# Nanobody design against the HicA toxin of Nitratiruptor

Target, HicA toxin: MGLHKLQKKLEKIFSHPIPANLDWRGVENLLKHLGFTVEYTKKNHIKVIDKEGKELLLIVHNHEINSKEEITKLKHFLQEHGITDQIKL

Starting nanobody, numbered sequentially along the chain: QVQLVESGGGSVQAGGSLRLSCAASGYTFPIKAYGWFRQAPGKEREGVAALTVLGGRTYYADSVKGRFTVSLDNAKNTVYLQMNSLKPEDTALYYCAAANALVTSGLPPSLYDYWGQGTQVTVSA

Backbone model:
Amino acid sequence: MGLHKLQKKLEKIFSHPIPANLDWRGVENLLKHLGFTVEYTKKNHIKVIDKEGKELLLIVHNHEINSKEEITKLKHFLQEHGITDQIKL
Amino acid sequence: QVQLVESGGGSVQAGGSLRLSCAASGYTFPIKAYGWFRQAPGKEREGVAALTVLGGRTYYADSVKGRFTVSLDNAKNTVYLQMNSLKPEDTALYYCAAANALVTSGLPPSLYDYWGQGTQVTVSA
Repeated sequence: MGLHKLQKKLEKIFSHPIPANLDWRGVENLLKHLGFTVEYTKKNHIKVIDKEGKELLLIVHNHEINSKEEITKLKHFLQEHGITDQIKL
Repeated sequence: QVQLVESGGGSVQAGGSLRLSCAASGYTFPIKAYGWFRQAPGKEREGVAALTVLGGRTYYADSVKGRFTVSLDNAKNTVYLQMNSLKPEDTALYYCAAANALVTSGLPPSLYDYWGQGTQVTVSA
């Protein structure tokens, strides 16, 4: 995925209002680009791990993150790492 | 291979200042964080200051807060450590380090993938 598409995904994660769903493949590509480890632990369960061992647990159905609550968790995890839609990838 | 080259070390009297530089080159993927570390004889290597490339967050050891400032010239891929109000306790070999992943604490050495050879800082009473 090119940097332009990654940037658009980052902007969508931080959009207002918070999106109701996000395509998981685009989010996964963004997370891997940022240097996170992504593990598939069991059906529909994703673990995102930083180098310090901090984890984000996400639920993905039909290749999407399908709730504002899960997307808010993702947004806050990125913010903890200094990543917002103001960052140019 | 990533190369990190420190410079700017030397000898100063207590209360003096030095500015260390670290030039990064040879990387095939974006560096996400830089750290400055130091090791004095008989002591373990300790994190001094760190900076994230995206977002520009900084981290400092308590012993250097208010005296040291880390900064980055991203266009030159050069990270700096401005060291003011130097004390004899700051005497150490100072290392630049880089990580290819994001960090939230910045100071543990285990977070860093690439290391320079170090530059000596000596602070006399």

All structures and effects on binding described here come from a prediction model, not from experiments.

## K32->W/A101->D

What happens when CDR1's K32, which hydrogen-bonds to the backbone of target H33 and touches L34, becomes tryptophan, and CDR3's A101, beside target K51, becomes aspartate?

The variant ranks lower, with no reliable placement on the target. Added bulk or misplaced charge could be responsible.

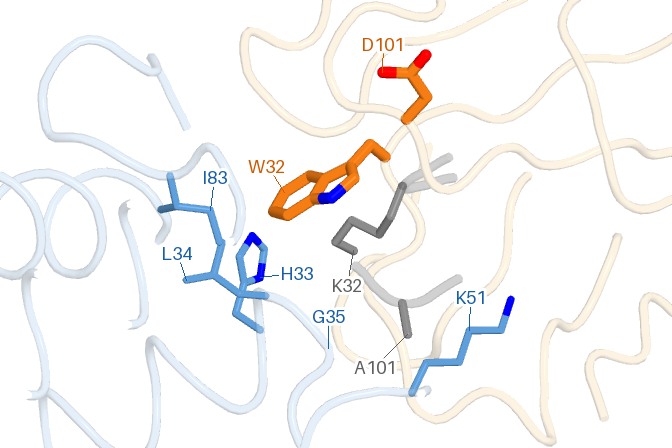
K32->W/A101->D near target H33, L34 and K51, with old side chains gray, new ones orange and target residues blue. Dashes in these pictures mark polar contacts in a single prediction; a bond that most other predictions lack is treated as absent in the text.

## S110->H

Does histidine make a difference at S110, a CDR3 residue that only grazes target K51?

The change is predicted to be tolerated, without gain, and is not kept. Histidine makes no lasting target contact, suggesting a peripheral position.

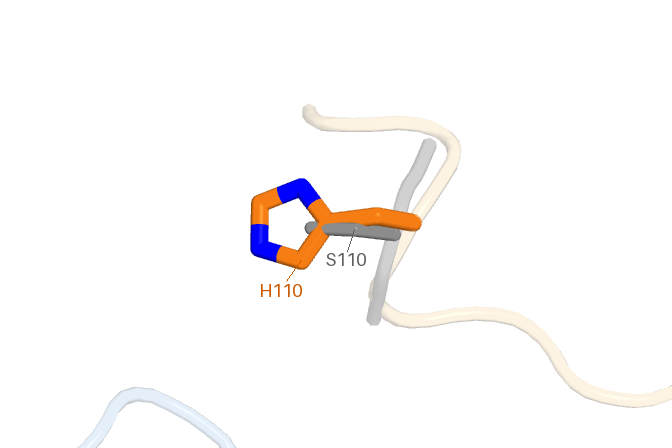
S110->H, with no target residue near enough to draw.

## G55->R

How does arginine fare in place of CDR2's G55, which brushes target G82 and I87?

It is predicted to bind more weakly, and its position on the target is uncertain. A long, charged side chain may fit poorly against this loop.

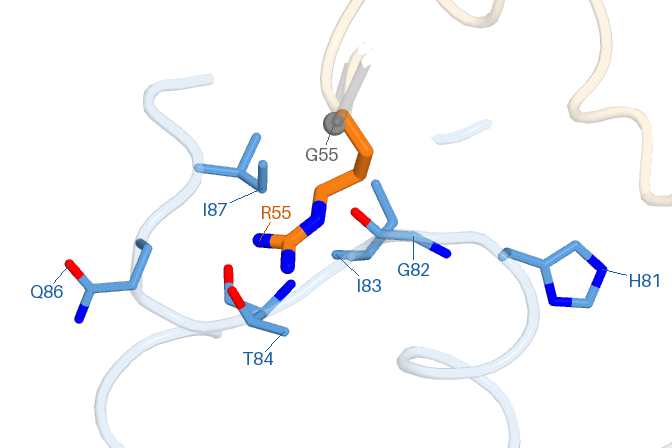
G55->R overlaid on the parent's pose, near target G82, I83 and I87.

## L111->Y

CDR3's L111 rests against target K51 and E52, and its backbone hydrogen-bonds to K51. What does tyrosine do here?

The model finds this variant less likely to bind and cannot dock it convincingly. The ring probably needs more room than is available.

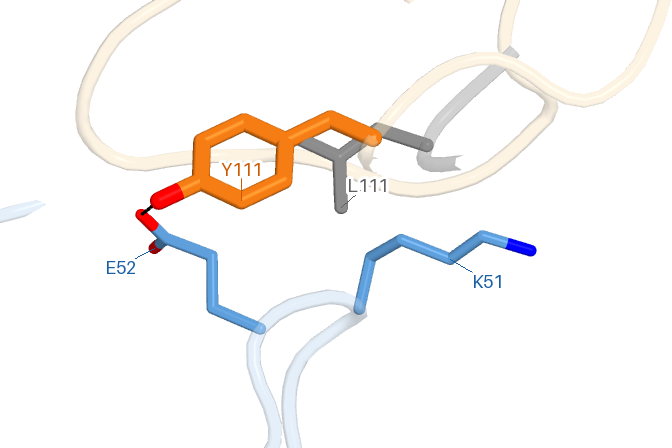
L111->Y beside target K51 and E52.

## D113->H

What follows when histidine replaces CDR3's D113, the salt-bridge partner of target K51?

The change is predicted to destabilize the complex, and no dependable binding mode emerges. Histidine lacks the negative charge that complements lysine, the likely reason.

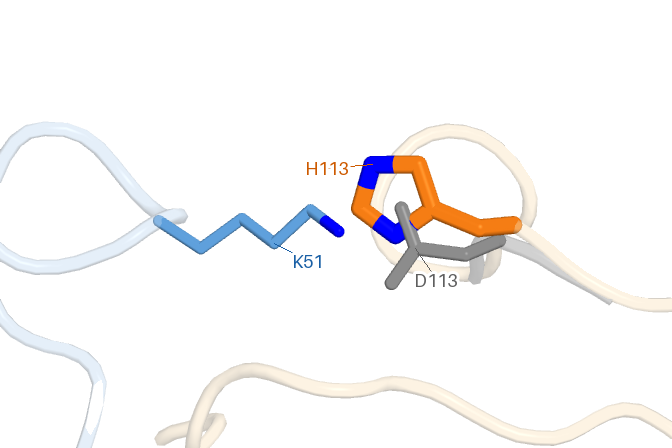
D113->H overlaid on the parent's pose, beside target K51.

## G55->S/V103->L

Binder G55 skims target G82 and I87, while CDR3's V103 hardly reaches target E52. What do serine and leucine bring?

The variant ranks higher and becomes the parent sequence. S55 settles against G82 and L103 lightly touches K51 and E52, although binder S105 loses a hydrogen bond to E52. Serine may fill a small gap, but neither change can be credited alone.

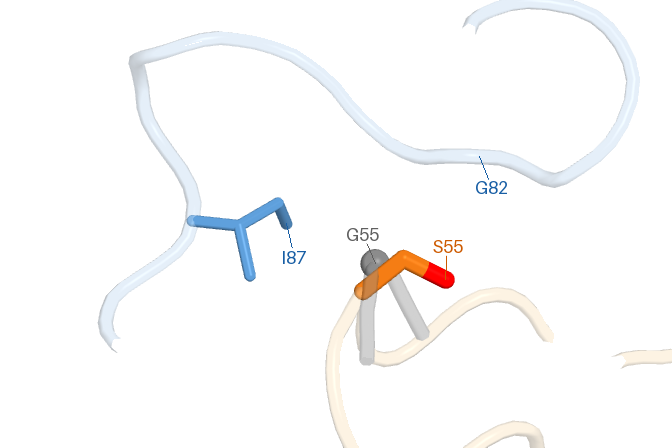
G55->S near target G82 and I87.

## L111->A

What if binder L111, lying against target K51 and E52, shrinks to alanine?

The variant is predicted to bind far more tightly and is the new parent sequence. A111 touches only K51, but its CDR3 neighbors gain: A101 meets target G35, L102 forms a backbone-to-backbone hydrogen bond with target L34, and T104 reaches target E80. Removing bulk apparently lets the loop seat more closely, consistent with the tyrosine result.

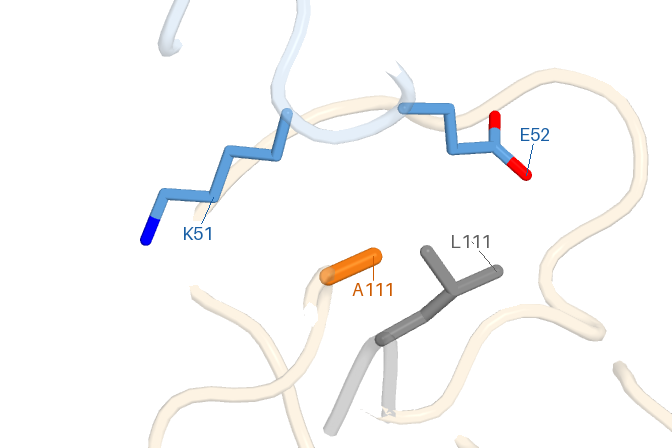
L111->A beside target K51 and E52.

## S55->R/L103->S

Binder S55 now contacts target G82, and L103 leans on target E52. How do arginine and serine compare?

They rank far lower, leaving the model unsure where the nanobody sits. Arginine at 55 already fared poorly alone, and losing leucine's contact may add to the cost.

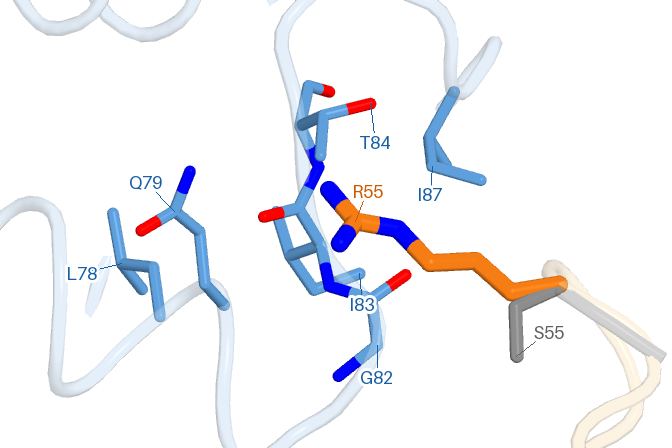
S55->R overlaid on the parent's pose, near target Q79, G82 and I87.

## S55->G/A111->V

What comes of returning binder S55, against target G82, to glycine while A111, against target K51, grows to valine?

The pair is predicted to be severely damaging, with no trustworthy complex. Branched valine may crowd CDR3, and glycine gives up serine's side chain, but their effects cannot be separated.

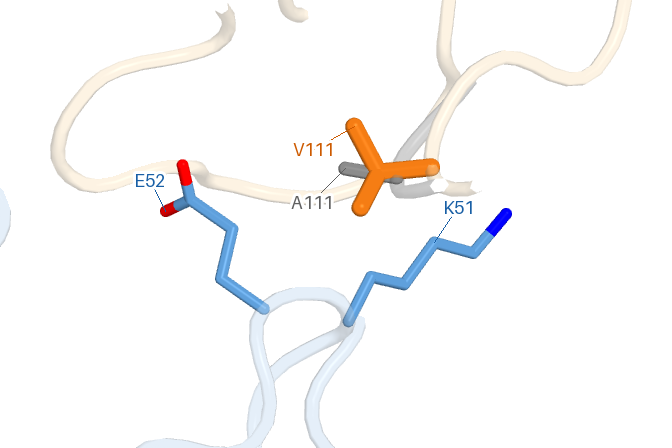
A111->V beside target K51 and E52.

## S55->N

Where does asparagine rank as a replacement for binder S55 against target G82?

It ranks lower and is dropped. N55 hydrogen-bonds to the G82 backbone and touches target I87, while binder T104 loses contact with target E80. The local gains do not explain the result; the larger side chain may shift the nanobody.

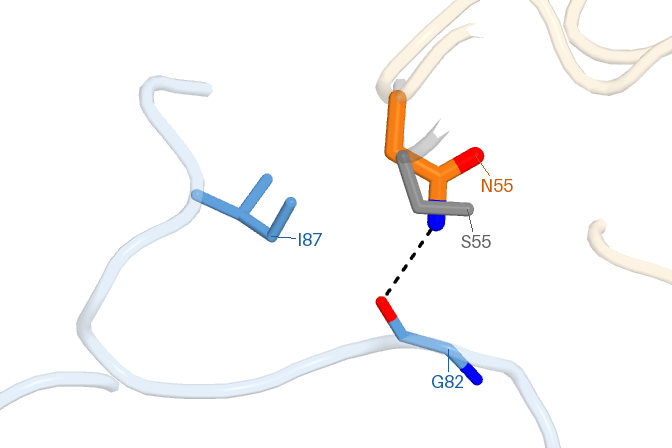
S55->N near target G82 and I87.

## P108->T

CDR3's P108 sits against target E52. What does threonine do in its place?

This change is predicted to stabilize the complex and enters the parent sequence. T108 keeps the contact and hydrogen-bonds to E52 through both backbone and side chain, and the binder's L107 backbone joins in. Binder T104 trades its side-chain bond to E52 and contacts with target K54 and E80 for hydrogen bonds to target D50 and H81. Threonine probably suits the glutamate because it has the amide hydrogen and hydroxyl that proline lacks.

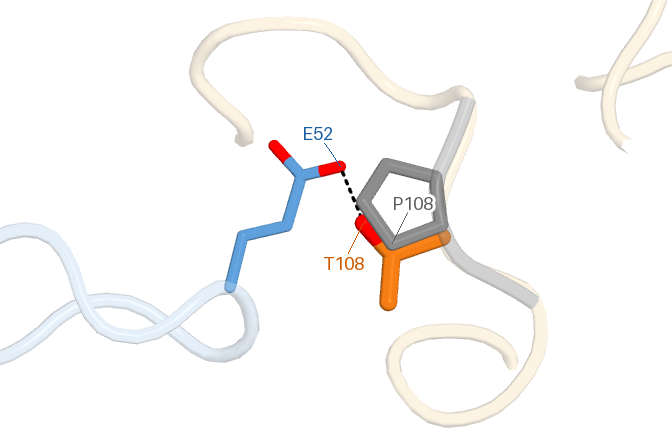
P108->T beside target E52.

## L103->A/S105->G

Binder L103 touches target E52, and S105 again hydrogen-bonds to it through both backbone and side chain. What is the effect of alanine and glycine?

By the model, the variant is much less likely to bind, and its docking is unresolved. Lost packing, a missing hydroxyl or a floppier loop could each contribute.

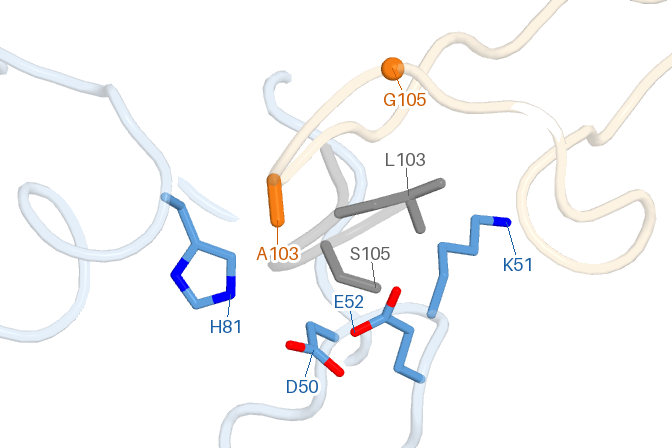
L103->A/S105->G near target D50, K51, E52 and H81.

## R57->L/A111->R

CDR2's R57 hydrogen-bonds to the backbone of target E80 and lies along H81 and G82, while binder A111 touches target K51. What about leucine at 57 and arginine at 111?

The variant ranks much lower and has no credible placement. Leucine's side chain cannot hydrogen-bond, and arginine puts bulk and positive charge near a lysine, so either may be at fault.

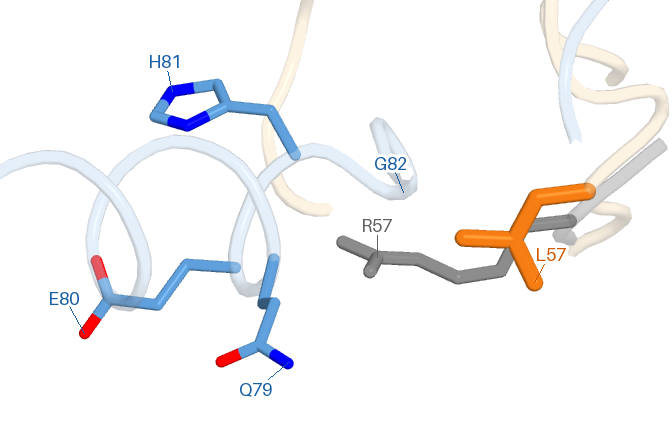
R57->L near target Q79, E80, H81 and G82.

## K32->L/A99->V

Binder K32 bonds to the backbone of target H33 and touches L34, whereas CDR3's A99 has no stable target contact. How do leucine and valine fare?

Together they are predicted to be advantageous, and both carry forward. L32 keeps the L34 contact without the hydrogen bond, V99 reaches target K51, and binder R57 loses touch with target H81. Nonpolar packing against leucine and the lysine's hydrocarbon stem plausibly outweighs the losses.

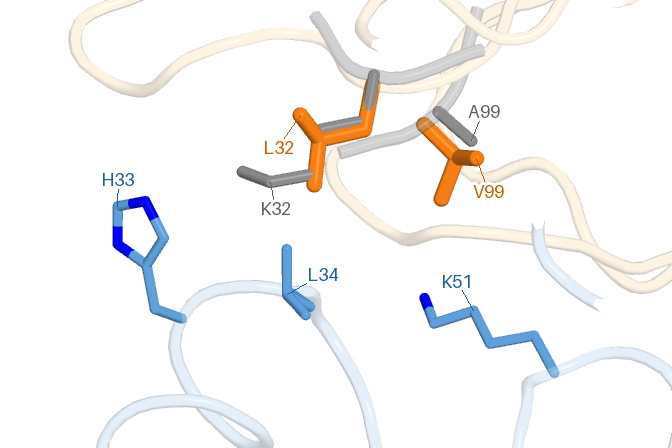
K32->L/A99->V near target H33, L34 and K51.

## A33->V/T52->S

CDR1's A33 makes no regular target contact, and CDR2's T52 just grazes target H81. Do valine and serine matter here?

The variant ranks higher and takes over as the parent sequence. Neither new residue steadily touches the target, so contacts do not explain the gain. An effect on loop shape is possible.

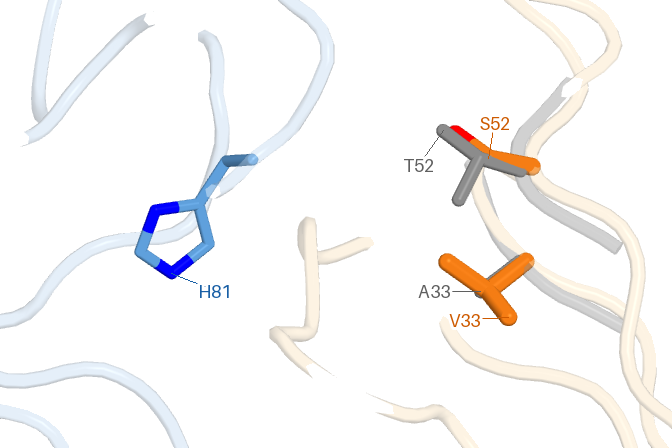
A33->V/T52->S near target H81.

## L54->T/V99->A

CDR2's L54 nestles against target I83 and I87, and binder V99 meets target K51. What results from threonine and alanine?

Predicted binding is weaker, so the parent sequence stands. T54 only brushes the isoleucines, and A99 has no persistent contact. Reduced nonpolar packing at either site could account for this.

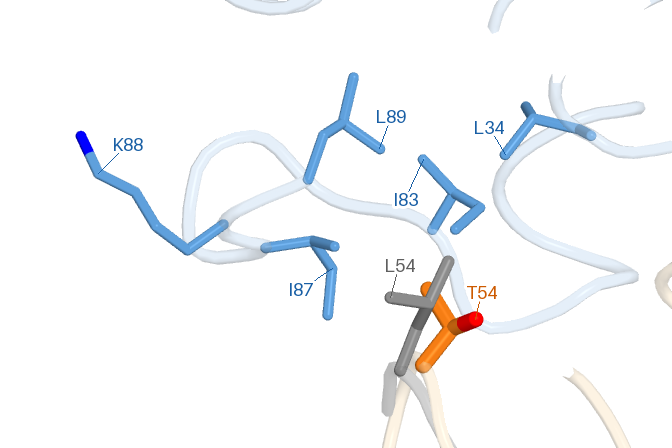
L54->T near target L34, I83 and I87.

## What the predictions favor against HicA

The best design carries K32->L/A33->V/T52->S/G55->S/A99->V/V103->L/P108->T/L111->A. It ranks far above the start and has a confidently predicted interface.

Final sequence: QVQLVESGGGSVQAGGSLRLSCAASGYTFPILVYGWFRQAPGKEREGVAALSVLSGRTYYADSVKGRFTVSLDNAKNTVYLQMNSLKPEDTALYYCAAVNALLTSGLTPSAYDYWGQGTQVTVSA

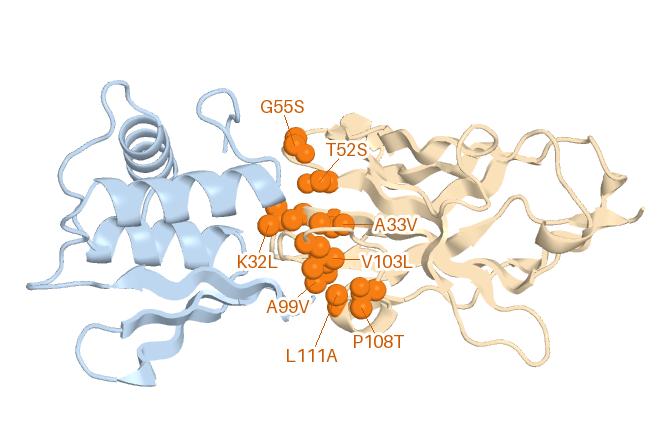
The final complex, with the target pale blue, the binder pale orange and side chains that differ from the start as orange spheres.

The predictions favor a CDR3 that wraps the target's K51 and E52 loop. E52 takes hydrogen bonds from the binder's backbone at 104 to 108 and from the hydroxyls of S105 and T108, while binder T104 bonds to target D50 and H81. K51 suits an acidic partner, binder D113, and nonpolar neighbors at 99, 101, 103 and 111.

The target's hydrophobic residues favor leucines: binder L102 against L34, F36, H81 and I83, binder L32 against L34, and binder L54 against I83 and I87. Near target G82, the model prefers a small serine at binder position 55, with R57 bonding to the target backbone, at Q79 in the final design.

The predictions argue most directly against side chains larger than alanine at binder position 111, arginine or asparagine at 55, and losing the acid at 113. Trimming 54, 99, 103 or 105, or replacing R57, also looks unfavorable, though those changes appear only in pairs.